# Substitutions in a nanobody against a Paenibacillus PAS protein

The surface this nanobody covers spans strands, helices and loops, mixing aromatic and aliphatic side chains with charged and polar ones. It belongs to a PAS domain S-box-containing protein from an unclassified Paenibacillus.

The target, possibly a single domain of that protein: MSILITDKDRRIEYISPYFTEVTGYSKEEILGKTPSLLKTDKTRRETYNQLNDMLEAGGRWHFVNRKKNGEEYTEAVLVSSIKNESGEVTHYVGIKEDISEYKRMKKELSDQLYFTSVR

The starting nanobody (VHH), 124 residues long: QVQLVESGGGLVQPGGSLRLSCAASGFTFSKYAMGWFRQDPGKEREFVAALSYDGGNTAYADSVKGRFTISRDNAKNTLYLQMNNPKPEDTAVYYCARGISGFPFRPKDEYDYWGQGTQVTVSS

Predicted starting complex, target first:
Amino acid sequence: MSILITDKDRRIEYISPYFTEVTGYSKEEILGKTPSLLKTDKTRRETYNQLNDMLEAGGRWHFVNRKKNGEEYTEAVLVSSIKNESGEVTHYVGIKEDISEYKRMKKELSDQLYFTSVR
Amino acid sequence: QVQLVESGGGLVQPGGSLRLSCAASGFTFSKYAMGWFRQDPGKEREFVAALSYDGGNTAYADSVKGRFTISRDNAKNTLYLQMNNPKPEDTAVYYCARGISGFPFRPKDEYDYWGQGTQVTVSS
């Protein structure tokens, strides 16, 4: 599971080992930076805006990110906050899953169902 | 297409109040965090406040805590900023912004669409 922890200003304080395997970024390269390092302009495309609109509210968002080697991937992200005793956010936790293959397979199935239903 | 239109700006006396509105269209408003930023001429946009998709989580800049209140009406696709006890330092162009996610993050690069802004002037 790919895990990212930031402070309240979104500065990266922790990444899991799997995060490095997925993204290619080492701990040394990414600590103190923001998650926007990974972001691509494809996340802001109207198609992805519509997809994000369809997802259940509750913290899972789809982003198209770029690995260190330039390869793009799509991930689902669940975000939680950690609060102090006063209710103030001190950290954000992001749990990330690469869903590129899932989305490809879902599209293939949907295309097959459309062709069948159009008879 | 995403559109954000701010209104309610103007001149206000110190210690008074002013309410900004942001009308949103072109997306499912209730799935996105929304924020207010402000900008003085020649400076970077500064975070003011943000509110989660459902209104359950807020973040405020320290300079406005206790004086400004962010809120949203998901049925009307509208974001609000209630500015109580404004100070001359609050004079700026105020921008409505849509978050990339449902969380009220502070950095401006967590927001992907912006309004044209509304001027707020607090008399000195």

All structures and binding effects here are computed rather than measured. Residues are numbered sequentially along each chain, not by an antibody scheme, and belong to the binder unless marked as the target's.

## Round 1

Q: What is S101->L, in CDR3, likely to do to binding?

A: Likely diminish it. Serine rests against target W61, whereas the leucine variant cannot be placed reliably. A hydrophobic side chain ought to suit tryptophan, so leucine's branched shape may be the difficulty. The starting design stays.

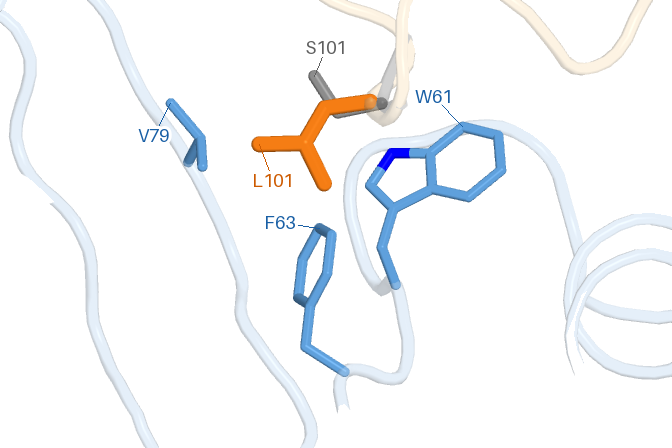
S101->L overlaid on the earlier pose, with the old side chain gray, the new one orange, and target W61, F63 and V79 blue. Only one of the repeated predictions is pictured each time, with dashes for its possible hydrogen bonds; the text goes by what most predictions agree on, which may be fewer bonds.

## Round 2

Q: Would the S101->M variant be a stronger or a weaker candidate for binding?

A: Stronger, the prediction suggests. Serine touches only target W61, while methionine also reaches target F63 and V79, although I100 loses contact with target K39. A flexible, unbranched chain plausibly fits this hydrophobic patch in a way leucine cannot. M101 is carried forward.

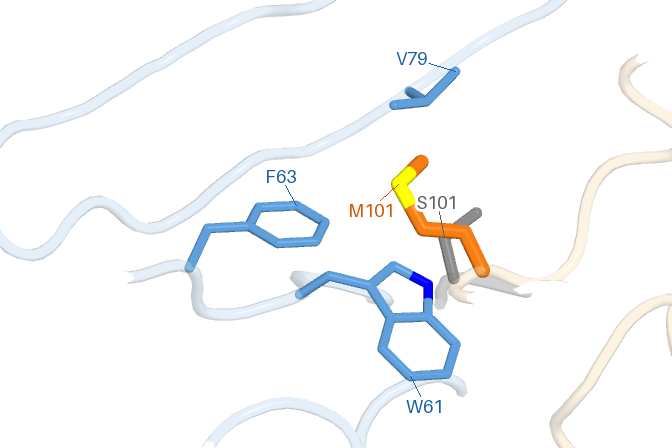
S101->M beside target W61, F63 and V79.

## Round 3

Q: Should I100->N, in CDR3, be considered a downgrade from the best design so far?

A: Yes, a large predicted downgrade. Isoleucine lies against target F63, and with asparagine no dependable pose emerges. A polar amide is probably a poorer partner for that ring. I100 stays.

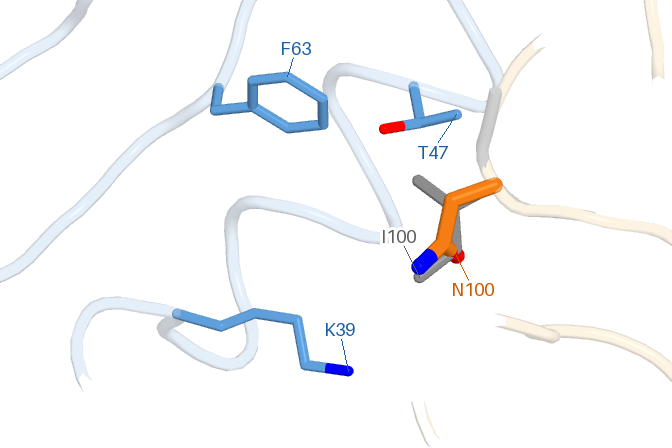
I100->N overlaid on the earlier pose, with target K39, T47 and F63.

## Round 4

Q: How does Y32->F, in CDR1, change affinity for the target?

A: Probably lowers it sharply. Tyrosine contacts target W61, but the phenylalanine variant has no convincing placement. Since the ring survives, that contact alone does not explain the loss. The missing hydroxyl may serve a polar role, and Y32 is kept.

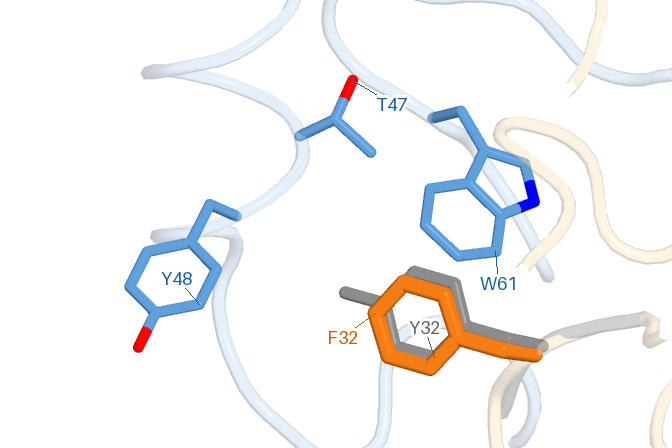
Y32->F overlaid on the earlier pose, with target T47, Y48 and W61.

## Round 5

Q: Does P107->N, in CDR3, strengthen or weaken the complex?

A: It is predicted to weaken it greatly. Proline sits against target R10, while asparagine leaves the binding arrangement uncertain. Proline restricts the backbone and may help shape this loop for the target. P107 remains.

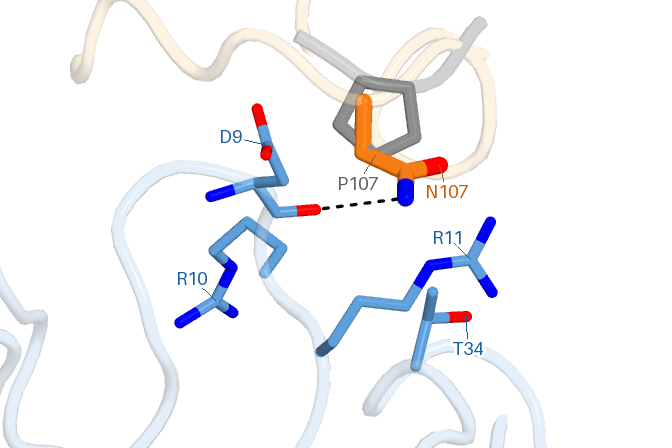
P107->N near target D9, R10, R11 and T34.

## Round 6

Q: Is F103->M, in CDR3, affinity-enhancing, affinity-reducing or neutral?

A: Affinity-reducing, as modelled. Phenylalanine covers target V79 and Y92 on the strands. Methionine instead meets target N52, on a helix, in a shifted pose. D109 also loses its backbone hydrogen bond to target K39, and D112 parts from target R44. The flat ring seems to anchor the loop better than a flexible chain, and F103 stays.

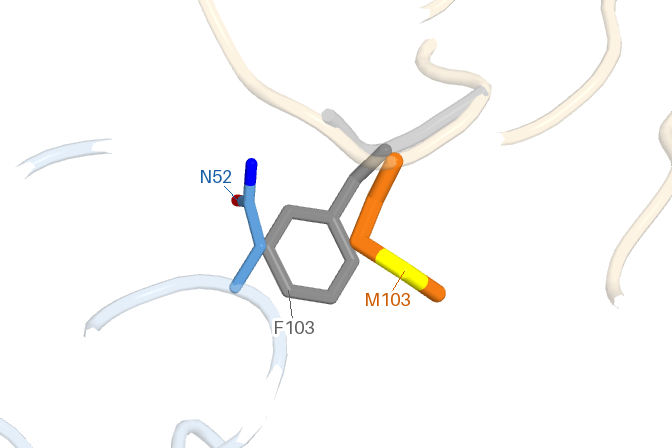
F103->M beside target N52, with the old binder overlaid on the new pose.

## Round 7

Q: What is K31->G, in CDR1, likely to do to binding?

A: Likely diminish it severely. Lysine only grazes target N52, D53, M54, L55 and W61, yet the glycine variant finds no reliable pose. Such light contacts hardly explain so large a loss, though glycine may also loosen the loop. K31 is retained.

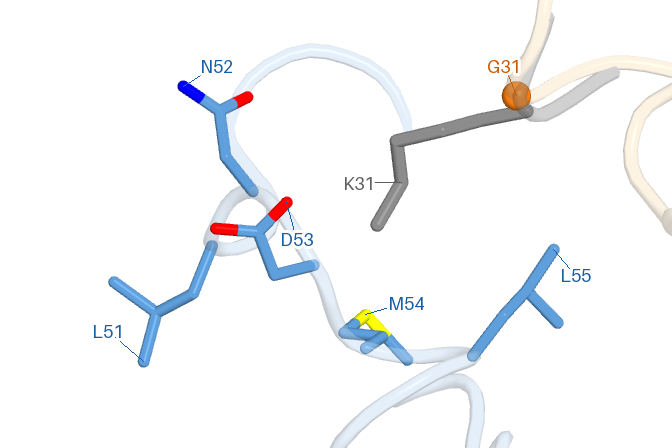
K31->G overlaid on the earlier pose, with target L51 through L55.

## Round 8

Q: Would D109->I, in CDR3, make a stronger or a weaker candidate?

A: Weaker, by prediction. Aspartate hydrogen-bonds to target S36 and, through its backbone, to target K39. Isoleucine, whose side chain cannot hydrogen-bond, merely brushes target S36. The pose moves: F105 gains contact with target V79, but M101 loses it, and I100 leaves target F63. The polar attachment may keep CDR3 aligned, and D109 stays.

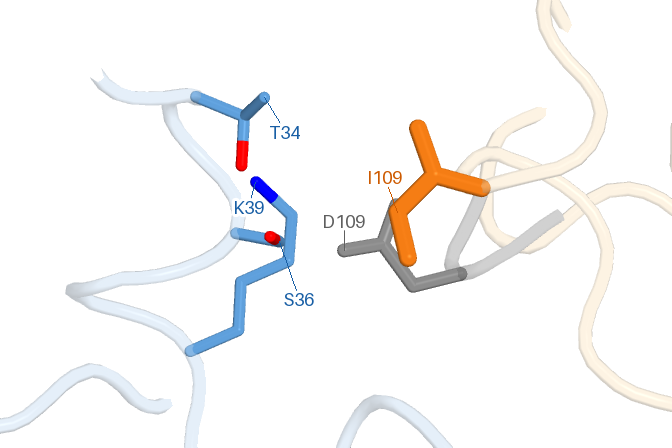
D109->I near target T34, S36 and K39.

## Round 9

Q: Should K31->L count as a downgrade from the best design so far?

A: Yes, a steep one in the prediction. Lysine's light contacts around target N52 to L55 and W61 give way to leucine against target Y48, and the binder shifts. With glycine also faring poorly, lysine's length or charged tip may be what matters. K31 stays.

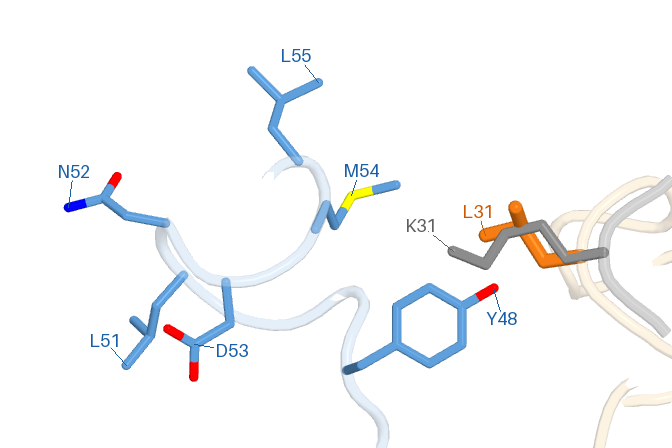
K31->L near target Y48 and L51 through L55.

## Round 10

Q: How does Y53->W/E110->D, in CDR2 and CDR3 respectively, change affinity?

A: Probably raises it. Tyrosine leans on target L55, whereas the larger tryptophan meets target A57 in the same loop. Aspartate preserves glutamate's salt bridge to target R10 on a shorter side chain, while D109 loses its hydrogen bond to target S36. Neither substitution is tested alone, so the gain belongs to the pair, and both are carried forward.

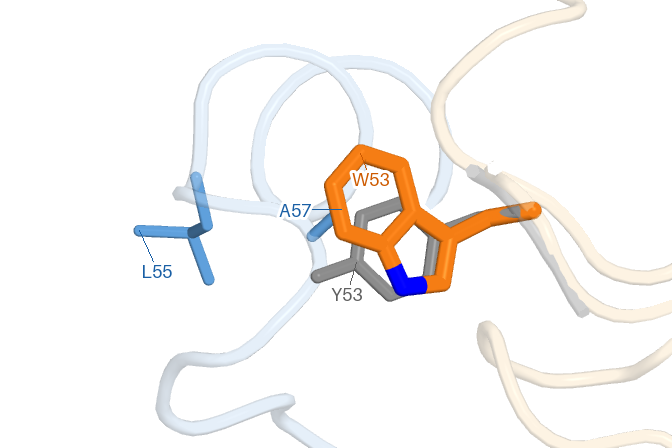
Y53->W beside target L55 and A57.

## Round 11

Q: Does T28->R, in CDR1, strengthen or weaken the complex?

A: It strengthens the modelled complex. Both side chains lie against target D53, whose negative charge may favor arginine, although no salt bridge appears. Elsewhere, K31 gains a hydrogen bond to the backbone of target N52 and settles against target W61. Y113 meets target E46, and R98 loses its hydrogen bond to target N49. The benefit may therefore be partly indirect. R28 is carried forward.

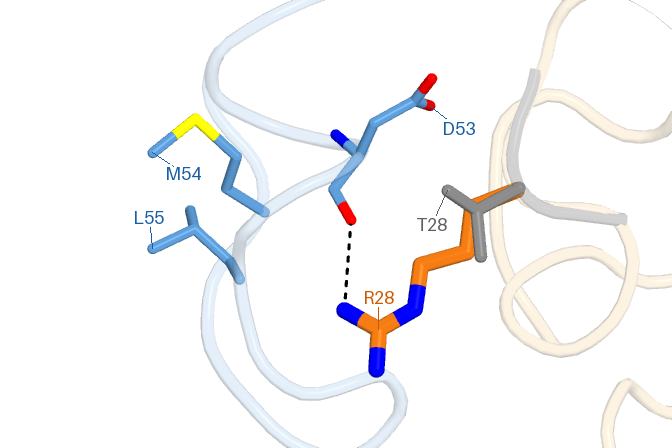
T28->R beside target D53, M54 and L55.

## Round 12

Q: On this updated design, is I100->N affinity-enhancing, affinity-reducing or neutral?

A: Strongly affinity-reducing, as computed. As in round 3, isoleucine contacts target F63 and the asparagine variant cannot be positioned with confidence. The intervening substitutions apparently do not compensate for a polar residue here. I100 stays.

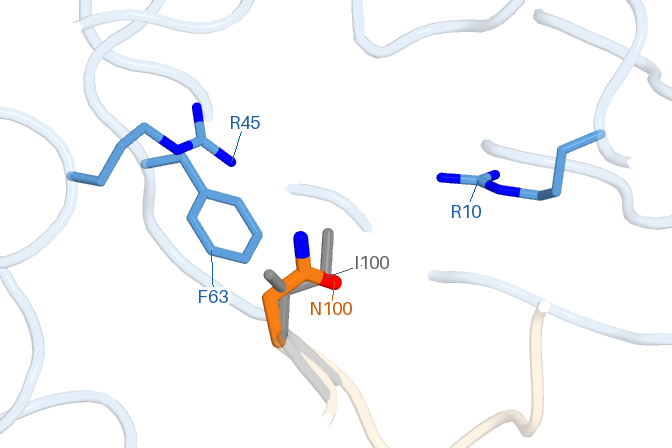
I100->N overlaid on the earlier pose, with target R10, R45 and F63.

## Round 13

Q: What is F105->Q, in CDR3, likely to do to binding?

A: Likely diminish it greatly. Phenylalanine nestles against target R10 and Y92, while glutamine yields no trustworthy pose. An aromatic face suits both arginine and tyrosine, and an amide probably cannot replace it. F105 is kept.

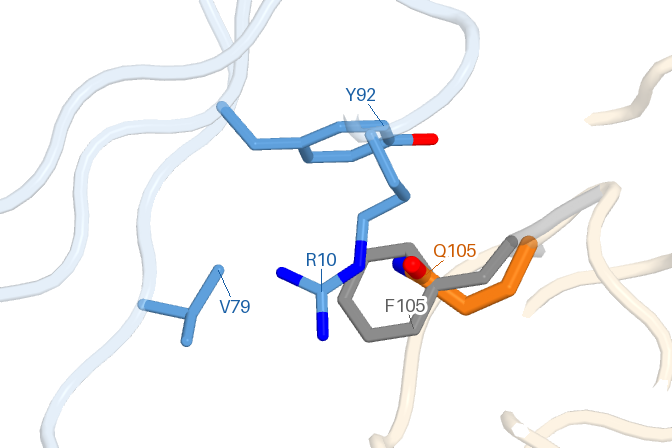
F105->Q overlaid on the earlier pose, with target R10, V79 and Y92.

## Round 14

Q: Would R28->F/D110->G make a stronger or a weaker candidate?

A: Much weaker, the prediction suggests. Beforehand, R28 touches target D53 and D110 forms a salt bridge with target R10. Afterwards, the binder's position is uncertain. Each substitution removes a charge that complements the target, so either or both could be responsible. Neither is adopted.

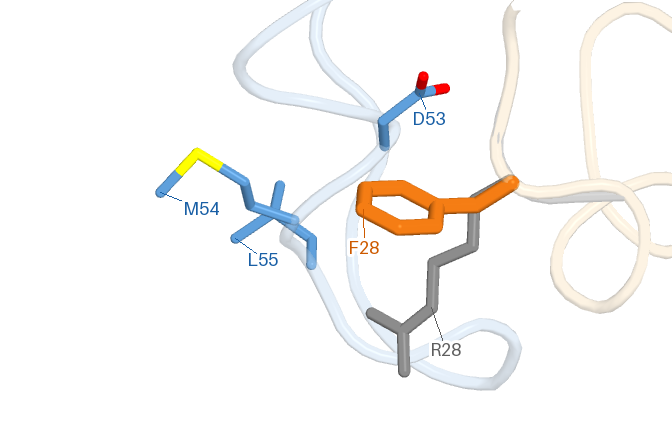
R28->F overlaid on the earlier pose, with target D53, M54 and L55.

## Round 15

Q: Should I100->N/P107->N be considered a downgrade from the best design so far?

A: Yes, a predicted downgrade. N100 keeps isoleucine's contact with target F63. N107 keeps proline's contact with target R10 and adds a hydrogen bond to the backbone of target D9, while D110 gains packing against target R10. The losses fall in other loops: K31 gives up its hydrogen bond to the backbone of target L55 and its contact with target W61, and W53 leaves target A57.

Asparagine can thus fit locally at both positions, perhaps at the expense of the wider interface. The contacts do not explain why the pair costs less than either substitution does alone in earlier rounds. I100 and P107 stay.

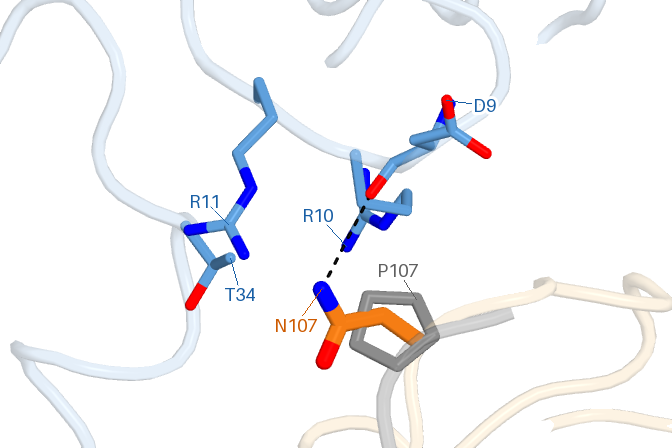
P107->N near target D9, R10, R11 and T34.

## What this target wants from a binder

The best design overall comes from round 11 and carries T28->R/Y53->W/S101->M/E110->D. It is predicted to be far better than the start, with moderate confidence in its interface.

Its sequence: QVQLVESGGGLVQPGGSLRLSCAASGFRFSKYAMGWFRQDPGKEREFVAALSWDGGNTAYADSVKGRFTISRDNAKNTLYLQMNNPKPEDTAVYYCARGIMGFPFRPKDDYDYWGQGTQVTVSS

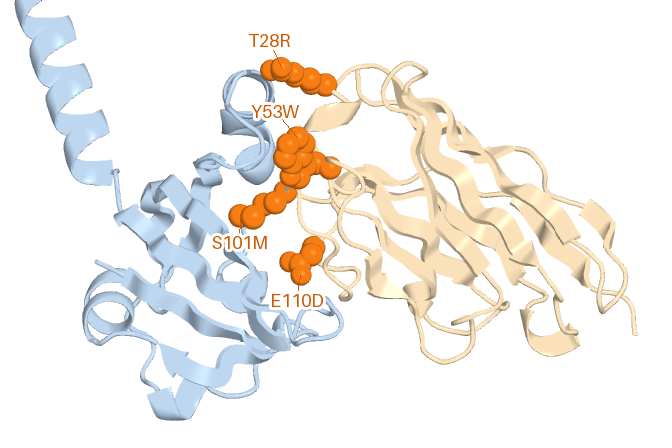
The whole final complex, with the target pale blue, the binder pale orange and the side chains that differ from the start as orange spheres.

The predictions favor a hydrophobic stretch of CDR3 over the target's strands. That means isoleucine at 100 against target F63, flexible methionine at 101 across target W61, F63, V77 and V79, and aromatic rings at 103 and 105 around target Y92. Beside it, they favor proline at 107 and an acidic residue at 110 facing target R10, with aspartate at 109 near target S36 and K39.

In CDR1, the preferred side chains around target D53 are arginine at 28, lysine at 31 and tyrosine at 32. In the final model, K31 hydrogen-bonds to the target backbone and Y32 to target D53, which may explain the value of its hydroxyl. In CDR2, tryptophan at 53 against target A57 is supported only together with D110.

The predictions argue against amides at 100, 105 or 107, leucine at 101, glycine or leucine at 31, phenylalanine at 32, methionine at 103, isoleucine at 109, and removing the charges at 28 and 110 together. Added hydrophobicity appears to help only where its shape fits and the surrounding polar interactions largely survive.